A tryptophan marks the binding site on bacterial ferrous iron transport protein A, following a leucine and a phenylalanine in a hydrophobic loop.

Target sequence: MNLDTLPIRASARITSIDWTAIPETEGHRLRSLGFDAGVKVQALHKGILFWRDPIAVRIGRMTVALRRKVAIAINCEQDT

Starting antibody Fv: VH: EVQLVESGGGLVQPGGSLRLSCAASGFTFSLGLMSWVRQAPGKGLEWVSVILIDGQIYYADSVKGRFTISRHNSKNTLYLQMNSLRAEDTAVYYCARFKNDSPVWGQGTTVTVSS VL: DIVMTQSPSFLSASVGDRVTITCRASQGIDSKYFAWYQQKPGKAPKLLIYAASKLYSGVPSRFSGSGSGTEFTLTISSLQPEDFATYYCQQADDDGPGTFGQGTKLEIK

Computed backbone of the complex, before any changes:
Amino acid sequence: MNLDTLPIRASARITSIDWTAIPETEGHRLRSLGFDAGVKVQALHKGILFWRDPIAVRIGRMTVALRRKVAIAINCEQDT
Amino acid sequence: EVQLVESGGGLVQPGGSLRLSCAASGFTFSLGLMSWVRQAPGKGLEWVSVILIDGQIYYADSVKGRFTISRHNSKNTLYLQMNSLRAEDTAVYYCARFKNDSPVWGQGTTVTVSS
Amino acid sequence: DIVMTQSPSFLSASVGDRVTITCRASQGIDSKYFAWYQQKPGKAPKLLIYAASKLYSGVPSRFSGSGSGTEFTLTISSLQPEDFATYYCQQADDDGPGTFGQGTKLEIK
Repeated sequence: MNLDTLPIRASARITSIDWTAIPETEGHRLRSLGFDAGVKVQALHKGILFWRDPIAVRIGRMTVALRRKVAIAINCEQDT
Repeated sequence: EVQLVESGGGLVQPGGSLRLSCAASGFTFSLGLMSWVRQAPGKGLEWVSVILIDGQIYYADSVKGRFTISRHNSKNTLYLQMNSLRAEDTAVYYCARFKNDSPVWGQGTTVTVSS
Repeated sequence: DIVMTQSPSFLSASVGDRVTITCRASQGIDSKYFAWYQQKPGKAPKLLIYAASKLYSGVPSRFSGSGSGTEFTLTISSLQPEDFATYYCQQADDDGPGTFGQGTKLEIK
């Protein structure tokens, strides 16, 4: 699964990131924020009724908003 | 209960400036997508600007370079600085928060740009 | 941007009538990101229907929504006096923030 399909409030571990599918400037930002294989993330909320695209996720102590095309490029395995 | 209250609307000449405020209560400002949405007289709704939970900002093409969205999290207040105002900016400006399937809208504040 | 076009733009009807309002999208929309709003003069929009067919909390059951792809409908089965308002459709299935239809004004006949 990927971060776009991760249920709201669910936690997951990143398994891989397709950096070639992410715009260069956004990819640089995500790397500097610590996005990498093995890192834990949590889906917080989405802007469903105004803008589907951004998903809010927690990574470490930070909250990050990801565009849908970026979230699709981040593969993960949901925790139980 | 979550509430949004806009203020700062008024009459201004073309080329002028105005700052809108949106005071929020009943939630932490940093927990949602915040937006300014406007409605010209007799027209539909049009998004103007968006600020995401992590501070990323987006503008409609019609306002880029002229409008600036900002927030003050400790005051639970969203702002819209409007510069170089034009007649077509005349509208009711709504502040809104979108979080999952739970939208919250303010009452709106009226901006009139006229000679 | 996805353009949302409502029909009719204006509708005159009587209390008790059945009314249908249509919204067409310029490209296919995932129904999960389609909504209907009601707006009365001087008031902010109120959410009526989300996910194309789900009633928002507190909305009377005389309101219903249907449709998928590029065509969506709002139906009011028996108009009440408080239903005279302007109705907007909205999509939120775009690269950018959501867009609204131009509105349908429903007036008393």

All structures and outcomes were computed, with effects on binding inferred from modelled complexes rather than measured. Numbering is sequential along each chain. Binder residues carry VH or VL, and unprefixed residues are the target's. Each round was built on and compared with the reference, the best design so far.

## Round 1

VH L31Q and L33A replaced CDR-H1 leucines, the first grazing His45, the second resting against Phe50 and Trp51. The variant ranked worse and could not be placed reliably. Lost hydrophobic cover for the loop may have contributed.

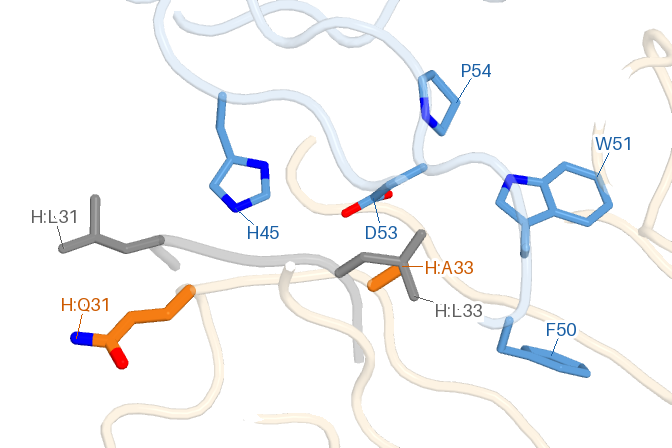
VH L31Q and L33A, old side chains gray and new orange, with target His45, Phe50 and Trp51 in blue. The close-ups each come from a single predicted structure, whose polar contacts are dashed; the description keeps to bonds found in a majority of the models.

## Round 2

VH L33F, Y58L and P103I were combined with VL A92H. The old residues all touched the Leu49–Trp51 stretch, and VL Ala92 also hydrogen-bonded to Arg52, backbone to backbone. This design ranked better and became the reference.

VH Phe33 spread across His45, Lys46, Gly47, Phe50, Pro54 and Ala56, while VH Leu58 met Trp51 and Arg52. VL His92 lay against Leu49, which VH Ile103 only brushed. The broad phenyl ring plausibly helped, although no change was isolated.

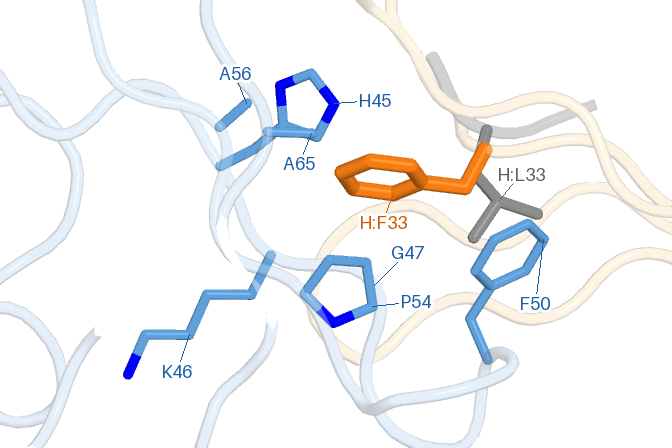
VH L33F with His45, Phe50, Pro54 and Ala56.

## Round 3

VH D54I and VL D95P replaced aspartates salt-bridged to Arg29 and Arg67, respectively. VH Asp54, in CDR-H2, also contacted Val64 and hydrogen-bonded to the Ala65 backbone. The pair ranked far worse, leaving no dependable model, perhaps because neither replacement can pair with arginine's charge.

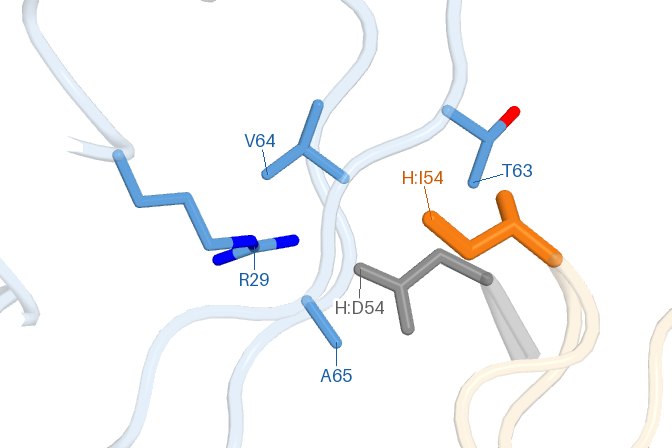
VH D54I, overlaid on the earlier pose, with Arg29, Val64 and Ala65.

## Round 4

VH D54N alone turned the aspartate facing Arg29 and Ala65 into an amide. It ranked worse. The asparagine only skimmed these partners, and hydrogen bonds from VH Gln56 to Ala65 and VL Gly96 to Trp51 disappeared. With size nearly unchanged, charge probably mattered.

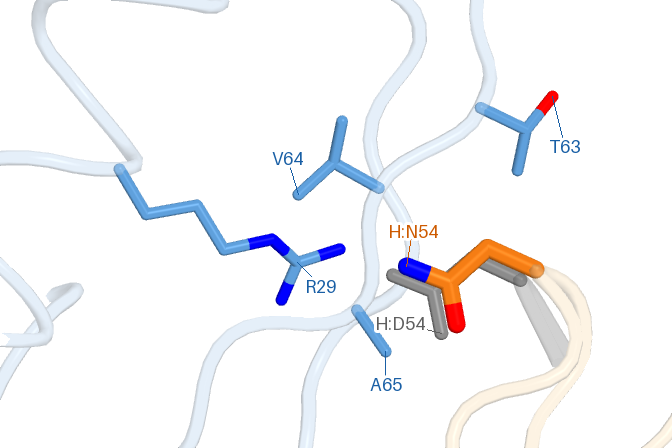
VH D54N beside Arg29 and Thr63–Ala65.

## Round 5

VH V50M altered a CDR-H2 valine against Phe50 and Trp51, and VL P97V a CDR-L3 proline against Trp51. The result ranked far worse. Methionine kept only Phe50, the new valine had no stable contact, and VL Gly96 lost its bond to Trp51, suggesting a disrupted seat for the tryptophan.

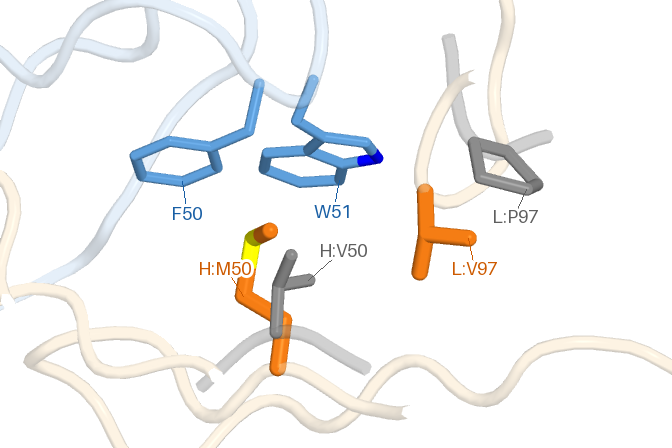
VH V50M and VL P97V with Phe50 and Trp51.

## Round 6

VH F33L and L58Y restored starting residues at positions touching the hydrophobic loop. Alongside came VH K99F, at a His45 contact, and VL D93E, which had no steady partner. Together they ranked far worse. No trustworthy complex emerged; loss of the VH Phe33 ring is one possible cause.

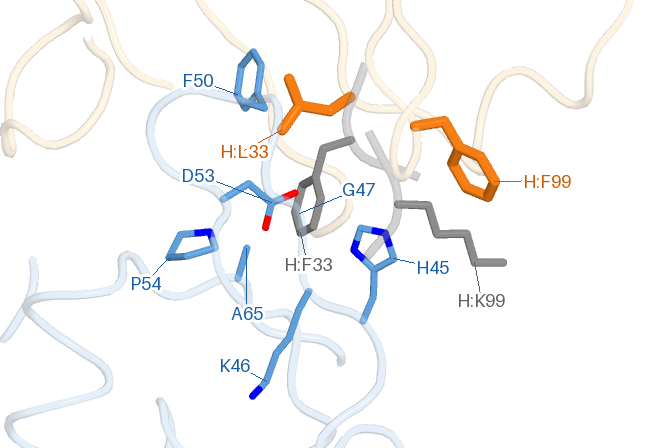
VH F33L and K99F with His45, Phe50 and Pro54.

## Round 7

VL Y33A removed a CDR-L1 ring lying against Asp53 and Arg68. Ranking better, it was carried forward. Alanine made no lasting contact, but VH Leu52 gained one with Pro54. Removing bulk may have let the Fv settle more comfortably.

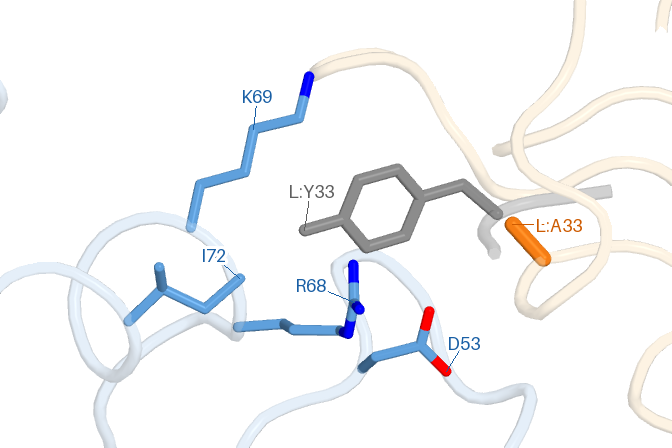
VL Y33A near Asp53, Arg68 and Lys69.

## Round 8

VH N100S shortened a CDR-H3 asparagine that touched Ile8 and His45 and hydrogen-bonded to the Lys46 and Ile48 backbone. VL G96P replaced the glycine whose backbone bonded to Trp51. This combination ranked far worse. Serine retained only the main-chain bond to Lys46, and proline hardly reached Trp51. Both changes cost hydrogen bonds, so either could be responsible.

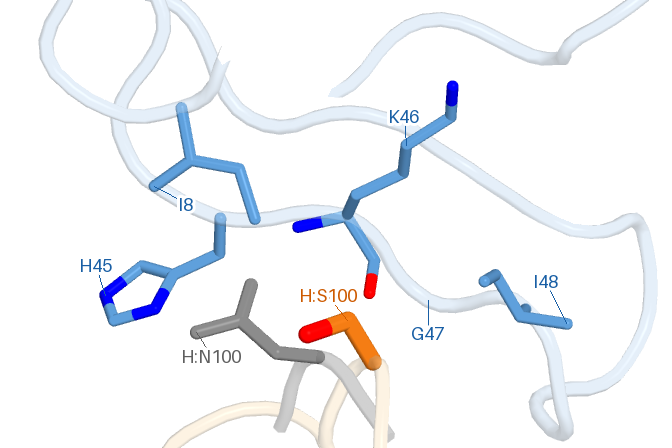
VH N100S with Ile8 and His45–Ile48.

## Round 9

VH F29I changed a CDR-H1 residue without steady target contact, while VL D30Q removed a salt bridge to Arg68. The design ranked better and took over as the reference. Glutamine merely grazed Arg68, but the VH Leu31 backbone bonded to His45, and VH Ile53 met Ala56 and Thr63. An indirect adjustment of the VH loops may explain the gain.

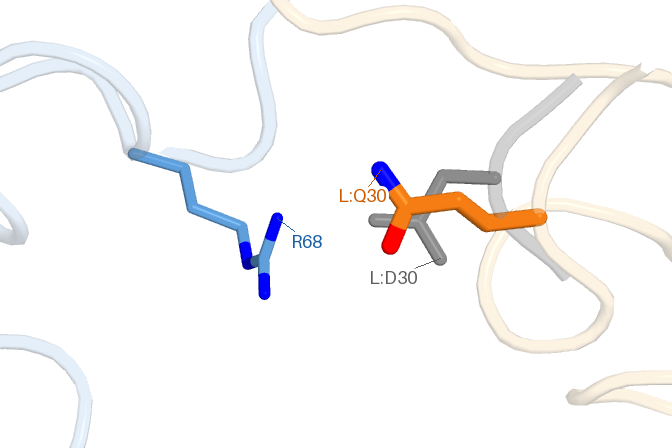
VL D30Q beside Arg68.

## Round 10

VL P97W enlarged the residue lying against Trp51 and ranked far worse. The new tryptophan still touched Trp51, but VH Trp47 lost Trp51 and VH Leu58 lost Arg52. Despite new contacts elsewhere, this corner apparently suited proline's compact, rigid ring.

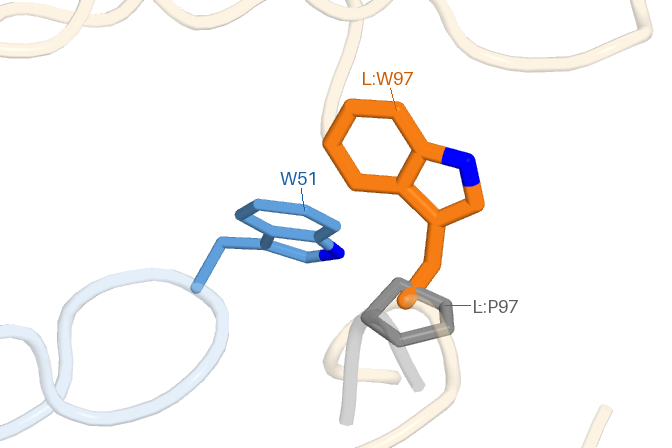
VL P97W beside Trp51.

## Round 11

VH D54Q put a longer, neutral side chain in place of the aspartate bridging to Arg29. It ranked far worse, with no reliable binding geometry. As with asparagine and isoleucine, the missing carboxylate was a likely cause.

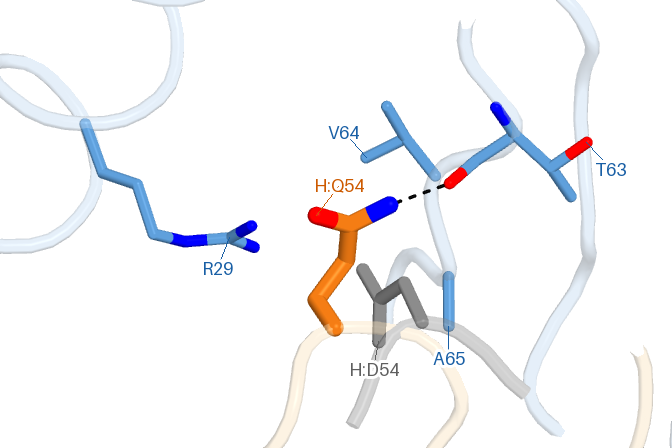
VH D54Q with Arg29 and Thr63–Ala65.

## Round 12

VH I103N made a marginal Leu49 contact polar, and VL K32E reversed a positive charge lying against Arg68. The variant ranked worse. Both new residues made only glancing contact, and glutamate formed no salt bridge. Backbone bonds from VH Leu31 to His45 and VH Asn100 to Ile48 vanished, possibly outweighing any relief of repulsion.

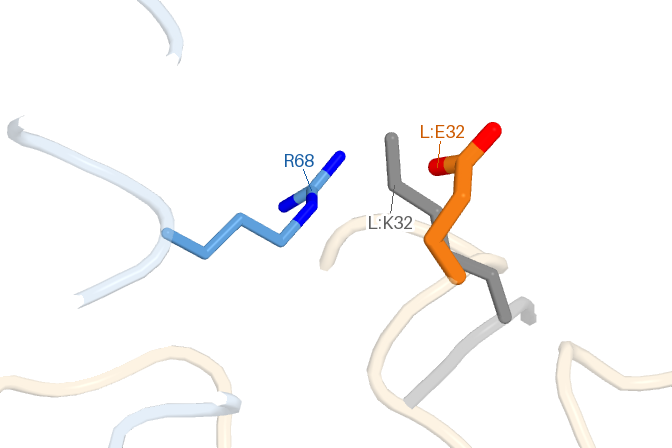
VL K32E beside Arg68.

## Round 13

VH I53N replaced the isoleucine on Ala56 and Thr63, and VL D95N neutralized an aspartate then paired with Arg67 and Lys69. The design ranked about the same, so the reference stayed. VH Asn53 touched the target lightly, whereas VL Asn95 hydrogen-bonded to Arg52 and Arg67, perhaps offsetting the lost salt bridges.

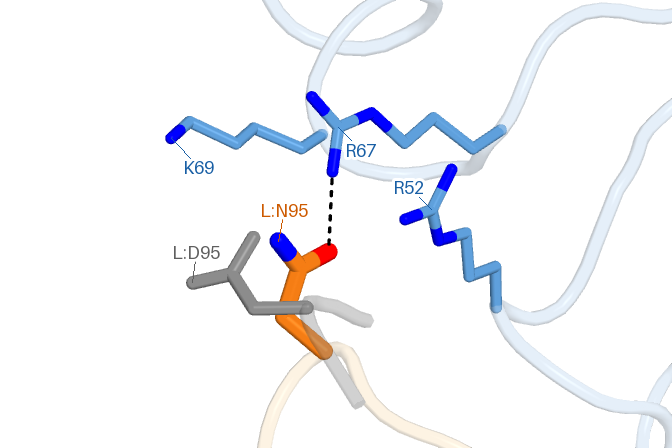
VL D95N with Arg52, Arg67 and Lys69.

## Round 14

VH F33L and N100S shrank two residues that both engaged His45 and Lys46. They ranked far worse, and the complex could not be modelled with confidence. Reduced packing and hydrogen bonding there would fit rounds 6 and 8, though neither change was tested alone.

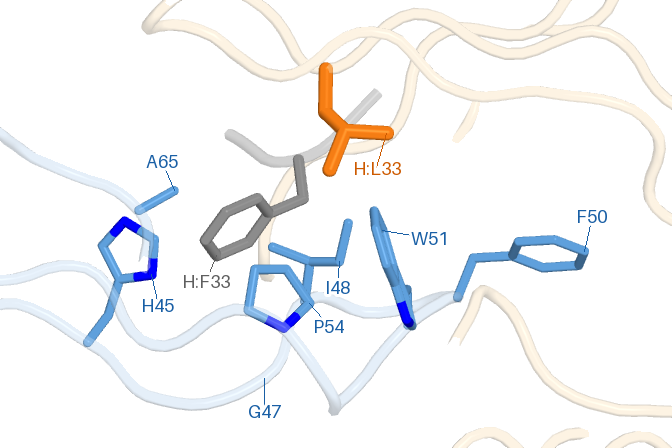
VH F33L with His45, Phe50 and Pro54.

## Round 15

VH I53Y introduced a ring where isoleucine met Ala56 and Thr63. This change ranked far worse. Tyrosine kept both partners and reached His45, but VH Leu31 lost its bond to that histidine and VH Leu58 left Arg52. The added bulk probably disturbed the surrounding fit.

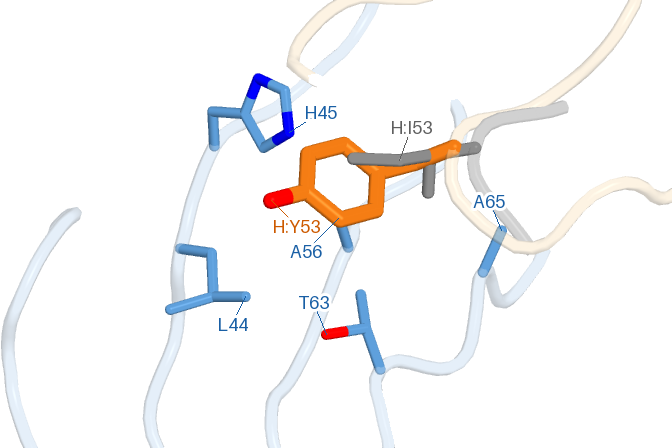
VH I53Y with His45, Ala56 and Thr63.

## Round 16

VH I53V trimmed the same isoleucine, and VH K99F replaced the CDR-H3 lysine against His45. The pair ranked better and was kept. Valine touched only Thr63, and phenylalanine maintained the His45 contact. An aromatic ring may suit histidine, but the contacts did not clearly explain the gain.

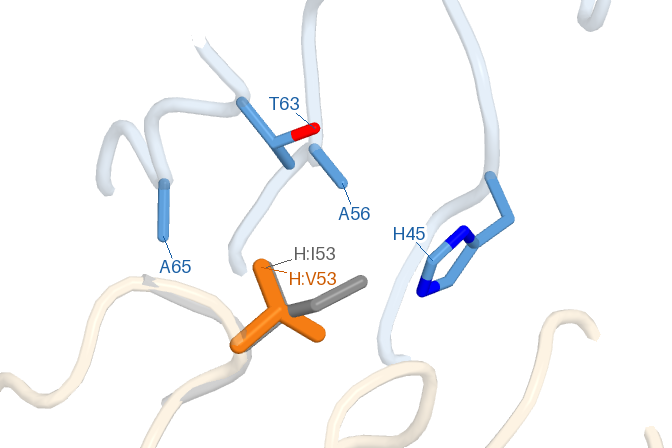
VH I53V with His45, Ala56 and Thr63.

## Round 17

VH F33N, F98I and F99Y altered phenylalanines that between them covered His45, Leu49, Phe50 and neighbouring residues, while VL P97M replaced the proline on Trp51. The set ranked far worse and yielded no credible pose, plausibly because so much packing changed at once.

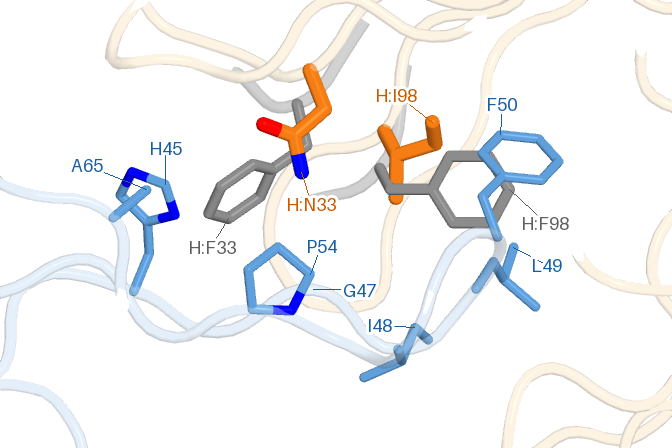
VH F33N and F98I with His45, Leu49 and Phe50.

## What the predictions favored

The best design came from round 16. It ranked far better than the start and had a confidently predicted interface, carrying VH F29I, L33F, I53V, Y58L, K99F and P103I with VL D30Q, Y33A and A92H.

Final sequence: VH: EVQLVESGGGLVQPGGSLRLSCAASGFTISLGFMSWVRQAPGKGLEWVSVILVDGQILYADSVKGRFTISRHNSKNTLYLQMNSLRAEDTAVYYCARFFNDSIVWGQGTTVTVSS VL: DIVMTQSPSFLSASVGDRVTITCRASQGIQSKAFAWYQQKPGKAPKLLIYAASKLYSGVPSRFSGSGSGTEFTLTISSLQPEDFATYYCQQHDDDGPGTFGQGTKLEIK

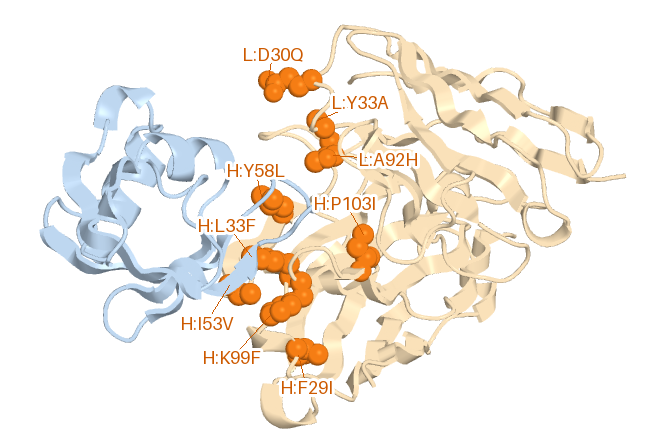
The final complex, target pale blue and binder pale orange, with side chains that differ from the start as orange spheres.

The predictions favored a close hydrophobic fit around Leu49, Phe50 and Trp51, built from aromatic VH Phe33, Trp47 and Phe98 and compact VH Val50 and VL Pro97. Polar anchors flanked it: a short acid at VH 54 for Arg29, asparagine at VH 100 along the Lys46 backbone, and glycine at VL 96 bonding to Trp51. Small residues suited VL 33 and VH 53, and phenylalanine was accommodated at VH 99.

The predictions argued against neutralizing VH Asp54 or placing large rings at VH 53, VL 33 or VL 97, each shown by a single change. Shrinking VH Phe33 or Asn100 also looked unfavorable, though that evidence came only from combined changes.